User: The target is holo-[acyl-carrier-protein] synthase from Sutterellaceae.

Target sequence: MIRGIGCDVVEVSRVADVLGKHGERFVERLLTENERPLYRKRKALGDSHALAFVASRWAVKEAVSKALGTGIAEDVTFQSMEVMHNAKGAPLMLFKDPLKERLMQEGLFVHVSITDEKSVVAAFAVAEQRS

Starting nanobody, numbered sequentially along the chain: QVQLVESGGGLVQAGGTLKLSCAASGSSISSLNMAWYRQAPGKQRELVASISSYGTTKYADSVKGRFTISKDNAENTLYLRMNSLKPEDTAVYYCKAKDPRSPVSEPYWGQGTQVTVSS

A model of the two together, with the target as the first chain:
Amino acid sequence: MIRGIGCDVVEVSRVADVLGKHGERFVERLLTENERPLYRKRKALGDSHALAFVASRWAVKEAVSKALGTGIAEDVTFQSMEVMHNAKGAPLMLFKDPLKERLMQEGLFVHVSITDEKSVVAAFAVAEQRS
Amino acid sequence: QVQLVESGGGLVQAGGTLKLSCAASGSSISSLNMAWYRQAPGKQRELVASISSYGTTKYADSVKGRFTISKDNAENTLYLRMNSLKPEDTAVYYCKAKDPRSPVSEPYWGQGTQVTVSS
């Protein structure tokens, strides 16, 4: 049963502006410790890769927060959500406690899709209740 | 910059009703997460009620069923309707706002309004 859906769009230029004003503080607050090495790899490829990576994580975390029904609030924070990849390279949403435990107890699973164009990133999320 | 001004506090008998207001300026509250906190003398500030930018509400156990949080986007004002007031509800009540869309946003706080419930 679908419990909620969310989407979000982030312009790459908006990311550039925020990084210009806040620098590393923005990245530290947006990304988990496990996501930061992935960001550093993209930054090593060039600024455009770094901006796209940040935009994608910002967009997907916003979309997931909407699908969960609260936005970024309570136990749904930028640090309680983590985007990694499964063995096949597809995006995998991971959650940290206490959010992780709550979603498990509610039987909620979150599916995401991320797409990008030169200047924007769009993310979609579906919160599915199983059982 | 968001500025928050609370009003509507005062002295009320136990069992009475008050409606607190928090007028916001500098930004629309429709996109903000907002909350009421309270602090009694000698105690830590505690959450009373919250309302997300998506309209999701949460209440402290001690006020459930008695207090109602709401937003009026047209008046750019947050409300707390407090029914069945008890002496233990006596505190300074603070309005809080935060932009949830930016990981670098800092919360905004009002100056507080005193609520005193006599027995």
């Amino acid at each position: 049963m679908i419990r909620g859906i969310g989407c979000d769009v982030v312009e790459v230029s908006r990311v550039a502006d925020v990084l210009g004003k806040h620098g590393e503080r923005f990245v530290e607050r947006l990304l988990t410790e496990n996501e930061r090495p992935l960001y550093r790899k993209r930054k090593a490829l060039g600024d455009s890769h770094a901006l796209a990576f940040v935009a994608s994580r910002w967009a997907v975390k916003e979309a997931v927060s909407k699908a969960l029904g609260t936005g970024i609030a309570e136990d749904v924070t930028f640090q309680s959500m983590e985007v990694m990849h499964n063995a096949k390279g597809a995006p995998l949403m991971l959650f940290k406690d206490p959010l992780k435990e709550r979603l498990m107890q509610e039987g909620l699973f979150v599916h995401v899709s991320i797409t990008d164009e030169k200047s924007v990133v769009a993310a979609f999320a579906v919160a599915e209740q199983r059982s | 910059q968001v500025q928050l001004v609370e009003s509507g506090g005062g002295l009320v008998q136990a069992g009475g009703t008050l409606k607190l207001s928090c007028a916001a300026s500098g930004s629309s509250i429709s996109s903000l997460n907002m909350a009421w906190y309270r602090q009694a003398p000698g105690k830590q500030r505690e959450l009373v009620a919250s309302i997300s930018s998506y309209g999701t509400t949460k209440y402290a156990d001690s006020v459930k069923g008695r207090f109602t949080i709401s937003k009026d986007n047209a008046e750019n004002t947050l409300y707390l309707r407090m029914n069945s007031l008890k002496p233990e509800d006596t505190a300074v009540y603070y309005c809080k706002a935060k932009d949830p869309r930016s990981p670098v946003s800092e919360p905004y706080w009002g100056q507080g309004t005193q609520v005193t419930v006599s027995s």

Model: All structures and binding changes here come from computational prediction, not from laboratory measurement.

User: What happens with the nanobody replacements Ser52 to Thr in CDR2 and Val104 to Leu in CDR3?

Model: Predicted binding is reduced. Each adds a little bulk, but neither the start nor the variant has a reliable placement on the target, so contacts cannot explain the drop. The start remains the current lead.

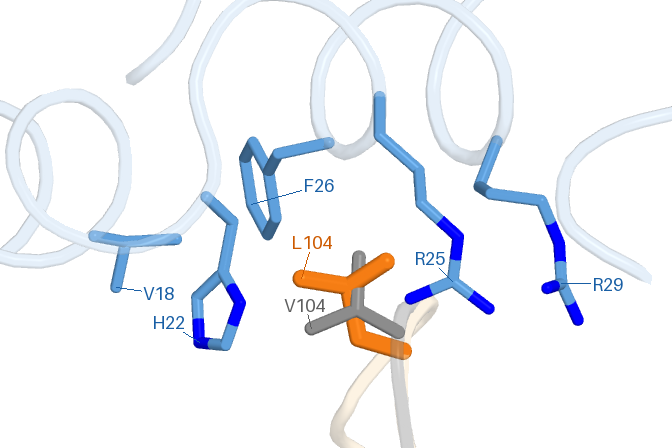
Val104 to Leu near target His22, Arg25 and Phe26, with the old side chain gray, the new one orange and target residues blue. Throughout, dashed lines are the polar contacts of just the one model drawn; only those that persist from model to model count as bonds in the text.

User: What about Ser52 to Ala with Arg101 to Thr in CDR3?

Model: The calculation disfavors this pair. It removes a hydroxyl from CDR2 and a positive charge from CDR3, but the binder's position is still too uncertain to say why that matters. Neither is kept.

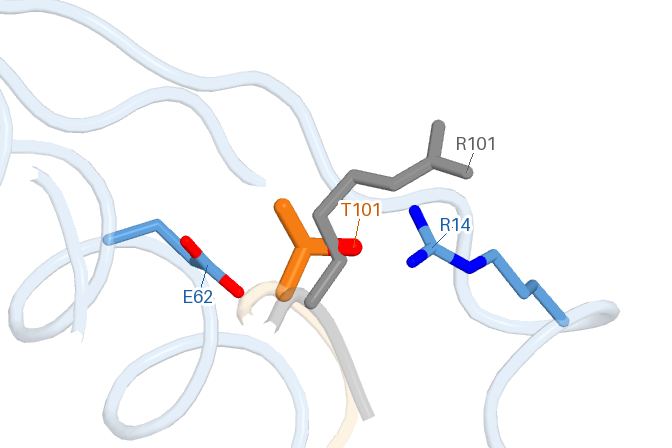
Arg101 to Thr near target Arg14 and Glu62.

User: Next are Tyr54 to Leu and Lys58 to Leu in CDR2, plus Arg101 to Gly.

Model: Predicted binding is improved, and a defined pose appears. Leu54 rests against target Thr70 and Leu58 against target Glu74, both in one loop. The backbone of Gly101 hydrogen bonds to Trp58 in a target helix. The leucines may suit the nonpolar portions of those loop side chains, though no single replacement can take the credit. All three enter the current lead.

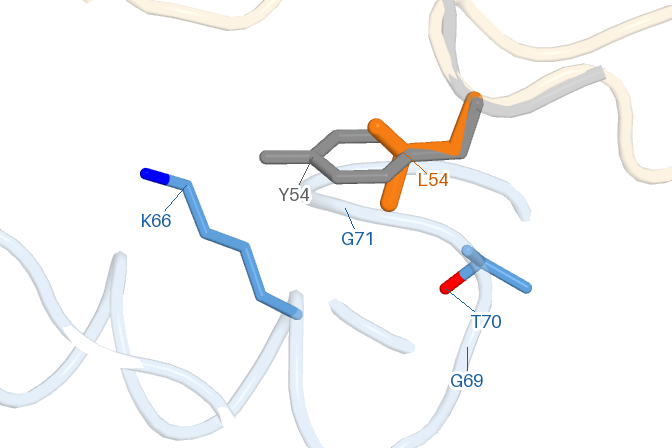
Tyr54 to Leu beside target Lys66, Gly69, Thr70 and Gly71.

User: How does it fare with Leu54 to Gln, Thr57 to Asp in CDR2 and Ser105 to Glu in CDR3?

Model: Predicted affinity is much lower, and the pose becomes uncertain. Leu54 leans on target Thr70, whereas Thr57 only grazes target Glu74 and Ser105 only grazes target Arg29. Glutamine may be too polar for the first contact, and Asp57 may repel Glu74. The set is dropped.

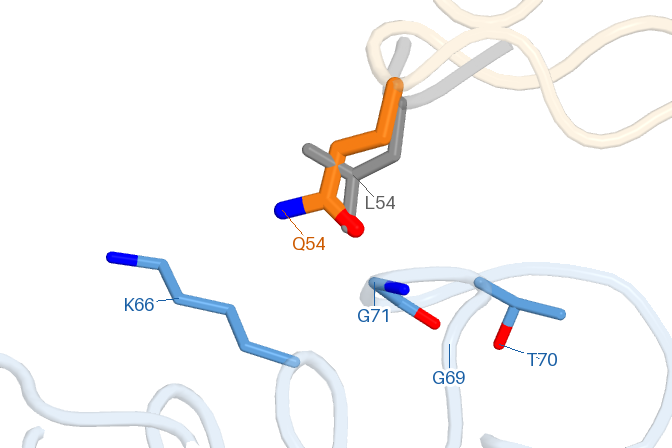
Leu54 to Gln, overlaid on the earlier pose, near target Lys66 and Thr70.

User: And Ser50 to Arg with Ser52 to Thr, both in CDR2?

Model: This design is predicted to bind far more tightly. Ser50 has no consistent target contact, but the long, positive Arg50 forms a salt bridge with target Glu74. Thr52 keeps the serine's hydrogen bond to the backbone of target Thr70 and also packs against that residue, plausibly through its extra methyl group.

Both join the current lead. Thr52 was also part of the disfavored first step, so its value may depend on the surrounding sequence, or Arg50 may supply most of the gain.

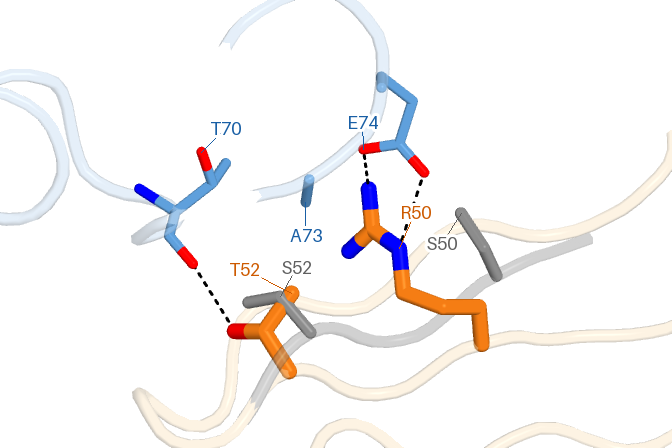
Ser52 to Thr and Ser50 to Arg beside target Thr70, Ala73 and Glu74.

User: What do Thr52 to Met and, in CDR3, Ser102 to Val do?

Model: They make predicted binding much weaker, leaving no dependable pose. Methionine lacks the hydroxyl that probably lets Thr52 bond to the target's Thr70 backbone, and it needs more room. Ser102 only brushes target Phe78, although a branched valine could still crowd the CDR3 loop. The current lead stands.

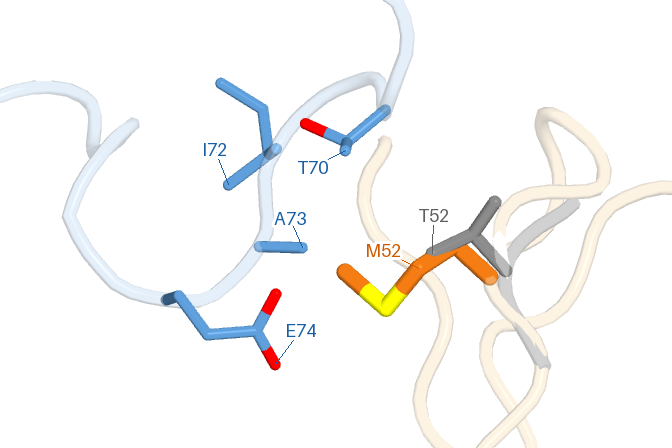
Thr52 to Met, overlaid on the earlier pose, near target Thr70, Ile72 and Glu74.

User: Suppose CDR3 takes Pro100 to Asp and Gly101 to Asp.

Model: The calculation strongly disfavors that, and cannot place the binder with confidence. In the current lead, Pro100 lies against target Ile72 and the Gly101 backbone bonds to target Trp58. Two carboxylates are probably costly beside these hydrophobic residues, with the target's acidic Glu62 also nearby. Neither is carried forward.

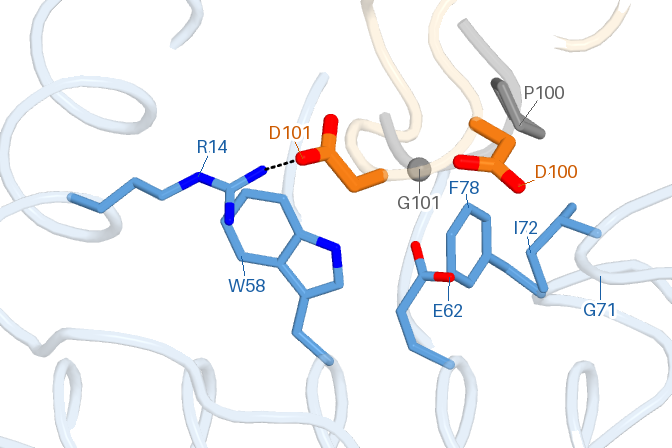
Gly101 to Asp and Pro100 to Asp near target Trp58, Glu62, Ile72 and Phe78.

User: What comes of Arg50 to Tyr with Val104 to Ile?

Model: Predicted affinity falls sharply, and the binder adopts a different pose. Tyr50 still touches target Glu74, but a neutral ring cannot make the salt bridge. Val104 nestles among target His22, Arg25 and Phe26, whereas Ile104 finds no lasting contact. That loss could be a cause or a consequence of the shift. Arg50 and Val104 stay.

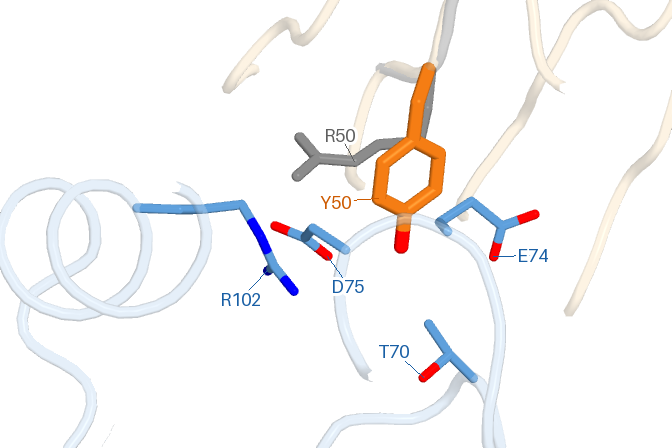
Arg50 to Tyr near target Thr70, Glu74 and Asp75, with the earlier binder overlaid on the new pose.

User: How about Arg50 to Asp with Glu106 to Leu in CDR3?

Model: Predicted binding is greatly reduced, with no settled pose. Arg50 pairs with target Glu74, and aspartate would set like charges together there. Glu106 forms salt bridges with target Arg25 and Arg29, which leucine cannot do. Losing charge pairing at both sites is the likely reason, and the current lead is retained.

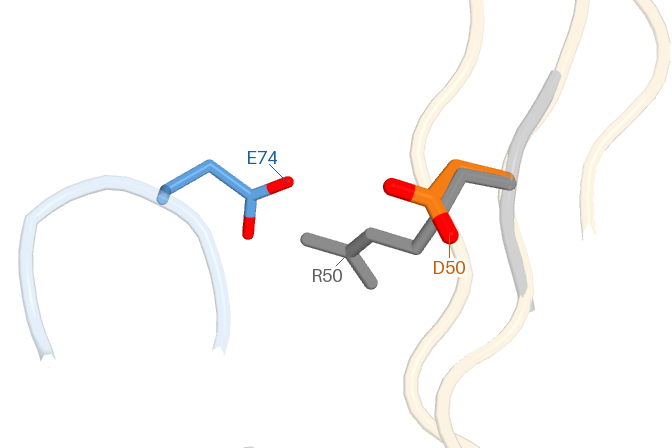
Arg50 to Asp, overlaid on the earlier pose, beside target Glu74.

User: What follows from Pro103 to Ile and Glu106 to Thr, both in CDR3?

Model: The variant is predicted to bind much more weakly, and its placement is unreliable. Pro103 sits in a largely hydrophobic patch formed by helical target residues Phe26, Arg29, Leu30, Trp58 and Phe78. Isoleucine is hydrophobic too, but lacks the ring that constrains the backbone, while Thr106 gives up the charge that pairs with the target arginines. Either could be responsible, and both are discarded.

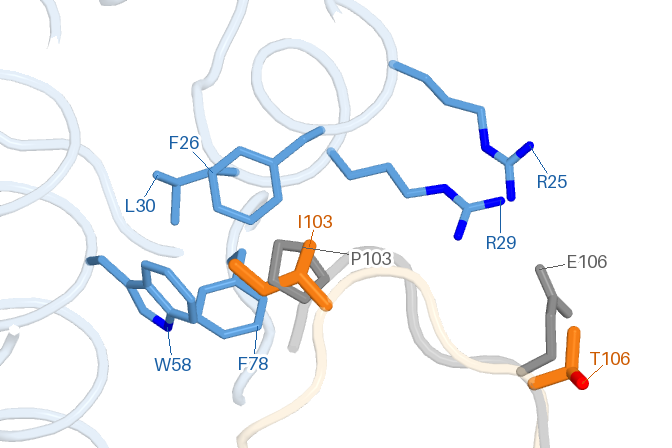
Pro103 to Ile and Glu106 to Thr near target Arg25, Phe26, Arg29 and Trp58.

User: And Thr56 to Ser in CDR2 with Gly101 to Arg?

Model: Predicted binding is essentially unchanged. Ser56 still touches target Thr70 but loses the threonine's hydrogen bond to the backbone of target Gly69. Arg101, the starting residue, keeps the backbone bond to target Trp58 and adds packing against target Glu62. The effects may cancel or both be small, but position 101 evidently need not be glycine. The current lead keeps Thr56 and Gly101.

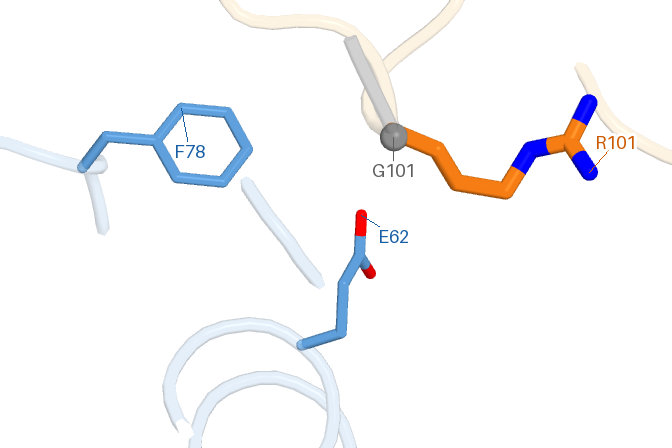
Gly101 to Arg beside target Glu62 and Phe78.

User: What is the effect of Gly55 to Asp in CDR2 with Pro100 to Ala?

Model: Predicted binding is stronger. Position 55 has no regular target contact before or after, and Ala100 packs against target Ile72 as proline does. Binder Thr56 even loses its bond to target Gly69 and its packing on target Thr70, so the contacts do not explain the gain. A change in the loops' preferred shapes is one possibility. This variant becomes the current lead.

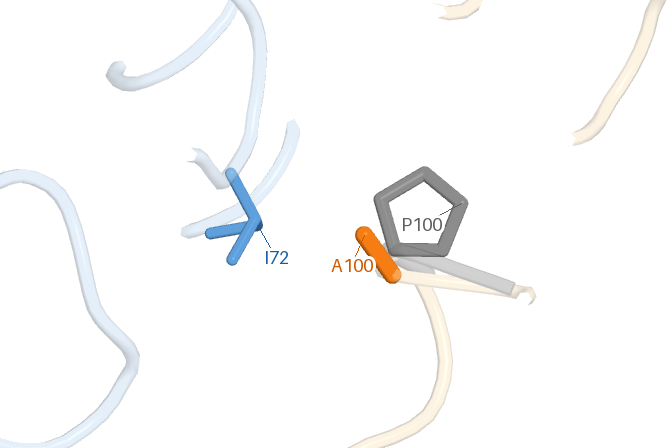
Pro100 to Ala beside target Ile72.

User: Where do Thr56 to Asp and Pro103 to Ser leave it?

Model: Predicted affinity is far lower, and no clear pose remains. Thr56 now only skims target Gly69 and Thr70, so it has little contact to lose, though a new charge could matter. The likelier cause is exchanging Pro103 for a small polar residue against target Phe26, Leu30, Trp58 and Phe78. The pair is set aside.

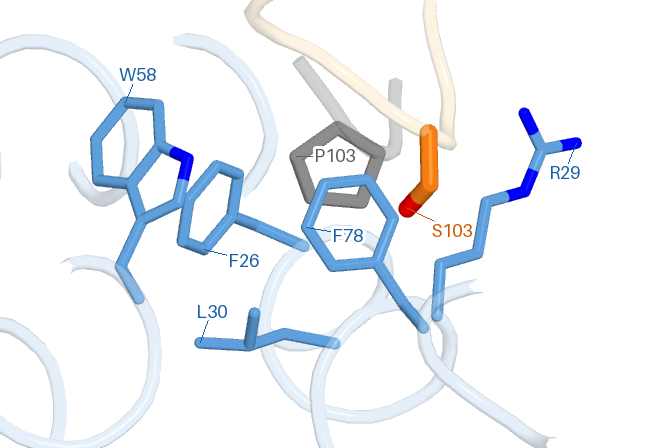
Pro103 to Ser, overlaid on the earlier pose, among target Phe26, Leu30, Trp58 and Phe78.

User: What about the binder's Leu58 to Gln with Gly101 to Asp?

Model: This step is heavily disfavored by the calculation, and the binder's position becomes doubtful. Glutamine puts a polar group where leucine rests on target Glu74. Asp101 appears in a second large drop, whereas glycine and arginine both support the backbone bond to target Trp58. That suggests repulsion from target Glu62, though Asp101 is never tested alone. The current lead holds.

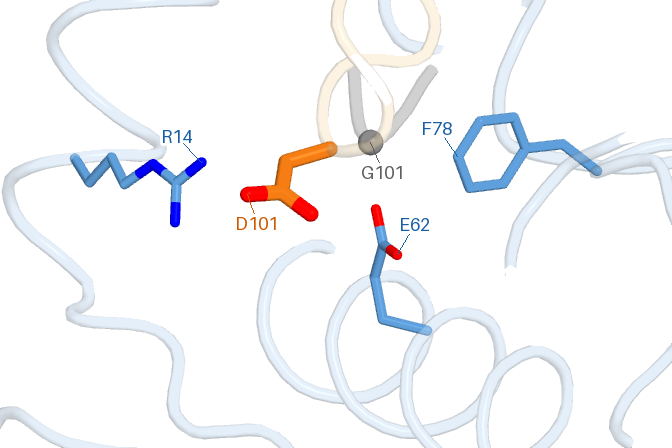
Gly101 to Asp near target Arg14, Glu62 and Phe78.

User: How do Pro103 to Met and Val104 to Trp fare?

Model: Predicted binding weakens greatly, without a trustworthy pose. Pro103 fits the target's patch around Trp58, and Val104 lies against target His22, Arg25 and Phe26. Both replacements are hydrophobic but larger, so shape and size probably matter here as well as nonpolar character. Neither is adopted.

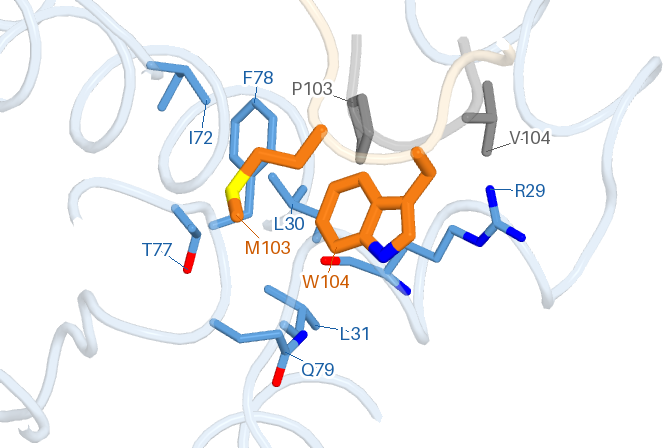
Pro103 to Met and Val104 to Trp, overlaid on the earlier pose, near target Arg29, Leu30 and Phe78.

User: And Ser102 to Phe with Pro103 to Gly?

Model: Predicted affinity drops steeply, and the pose is again unresolved. Ser102 only lightly meets target Trp58 and Phe78, and there may be no room for an aromatic ring. Glycine removes the proline side chain from the hydrophobic patch and probably loosens the loop. The current lead is unaltered.

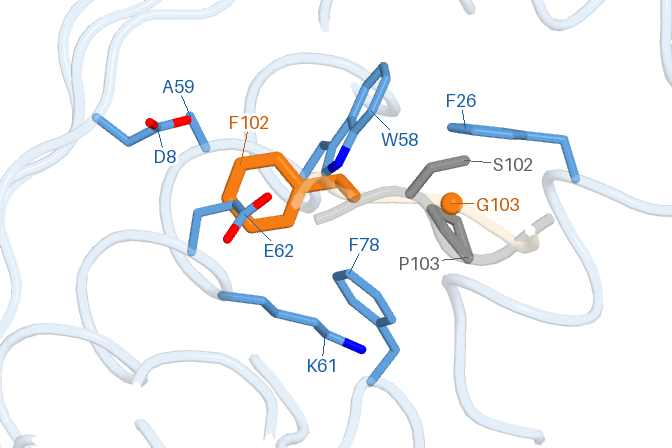
Pro103 to Gly and Ser102 to Phe, overlaid on the earlier pose, near target Phe26, Trp58, Glu62 and Phe78.

User: What happens with Leu54 to Asp and Pro103 to Ile?

Model: The design is predicted to bind far more weakly, with no convincing placement. Leu54 lies along target Lys66 and Thr70. Aspartate might attract the lysine, but offers little nonpolar surface. Ile103 again displaces the proline from the patch around target Trp58. The two effects cannot be separated, and neither replacement is kept.

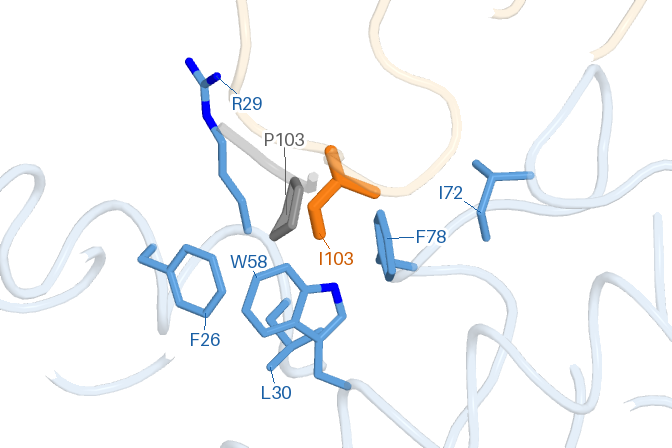
Pro103 to Ile, overlaid on the earlier pose, among target Phe26, Leu30, Trp58 and Phe78.

User: Which design is best overall, and what does this target want from a binder?

Model: The best carries Ser50 to Arg, Ser52 to Thr, Tyr54 to Leu, Gly55 to Asp, Lys58 to Leu, Pro100 to Ala and Arg101 to Gly. Its predicted binding is far stronger than the start's, and its modelled interface is confident.

Final sequence: QVQLVESGGGLVQAGGTLKLSCAASGSSISSLNMAWYRQAPGKQRELVARITSLDTTLYADSVKGRFTISKDNAENTLYLRMNSLKPEDTAVYYCKAKDAGSPVSEPYWGQGTQVTVSS

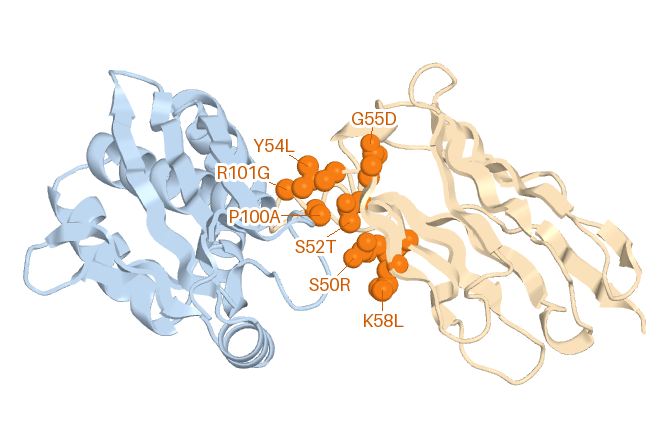
The final complex, with the target pale blue, the binder pale orange and side chains that differ from the start as orange spheres.

The predictions favor a binder that holds two neighboring surfaces, though replacements always come in groups, so individual preferences are inferred. Along the target's loop, they favor a positive Arg50 for target Glu74, a small hydroxyl-bearing Thr52 for the target's Thr70 backbone, and leucines at binder positions 54 and 58 for packing. Binder Asn33 in CDR1 hydrogen bonds to the backbone of target Ile72, while a small nonpolar Ala100 packs against that residue.

On the target's helices, they favor Pro103 in the patch of Phe26, Leu30, Trp58 and Phe78, a compact Val104 beside it, and a negative Glu106 for target Arg25 and Arg29. Binder position 101 bonds to target Trp58 through its backbone and accepts glycine or arginine.

The calculations argue against replacing Pro103, removing the charges at binder positions 50 and 106, putting aspartate at 100 or 101, making 54 or 58 polar, and adding bulky side chains at 52, 102 or 104.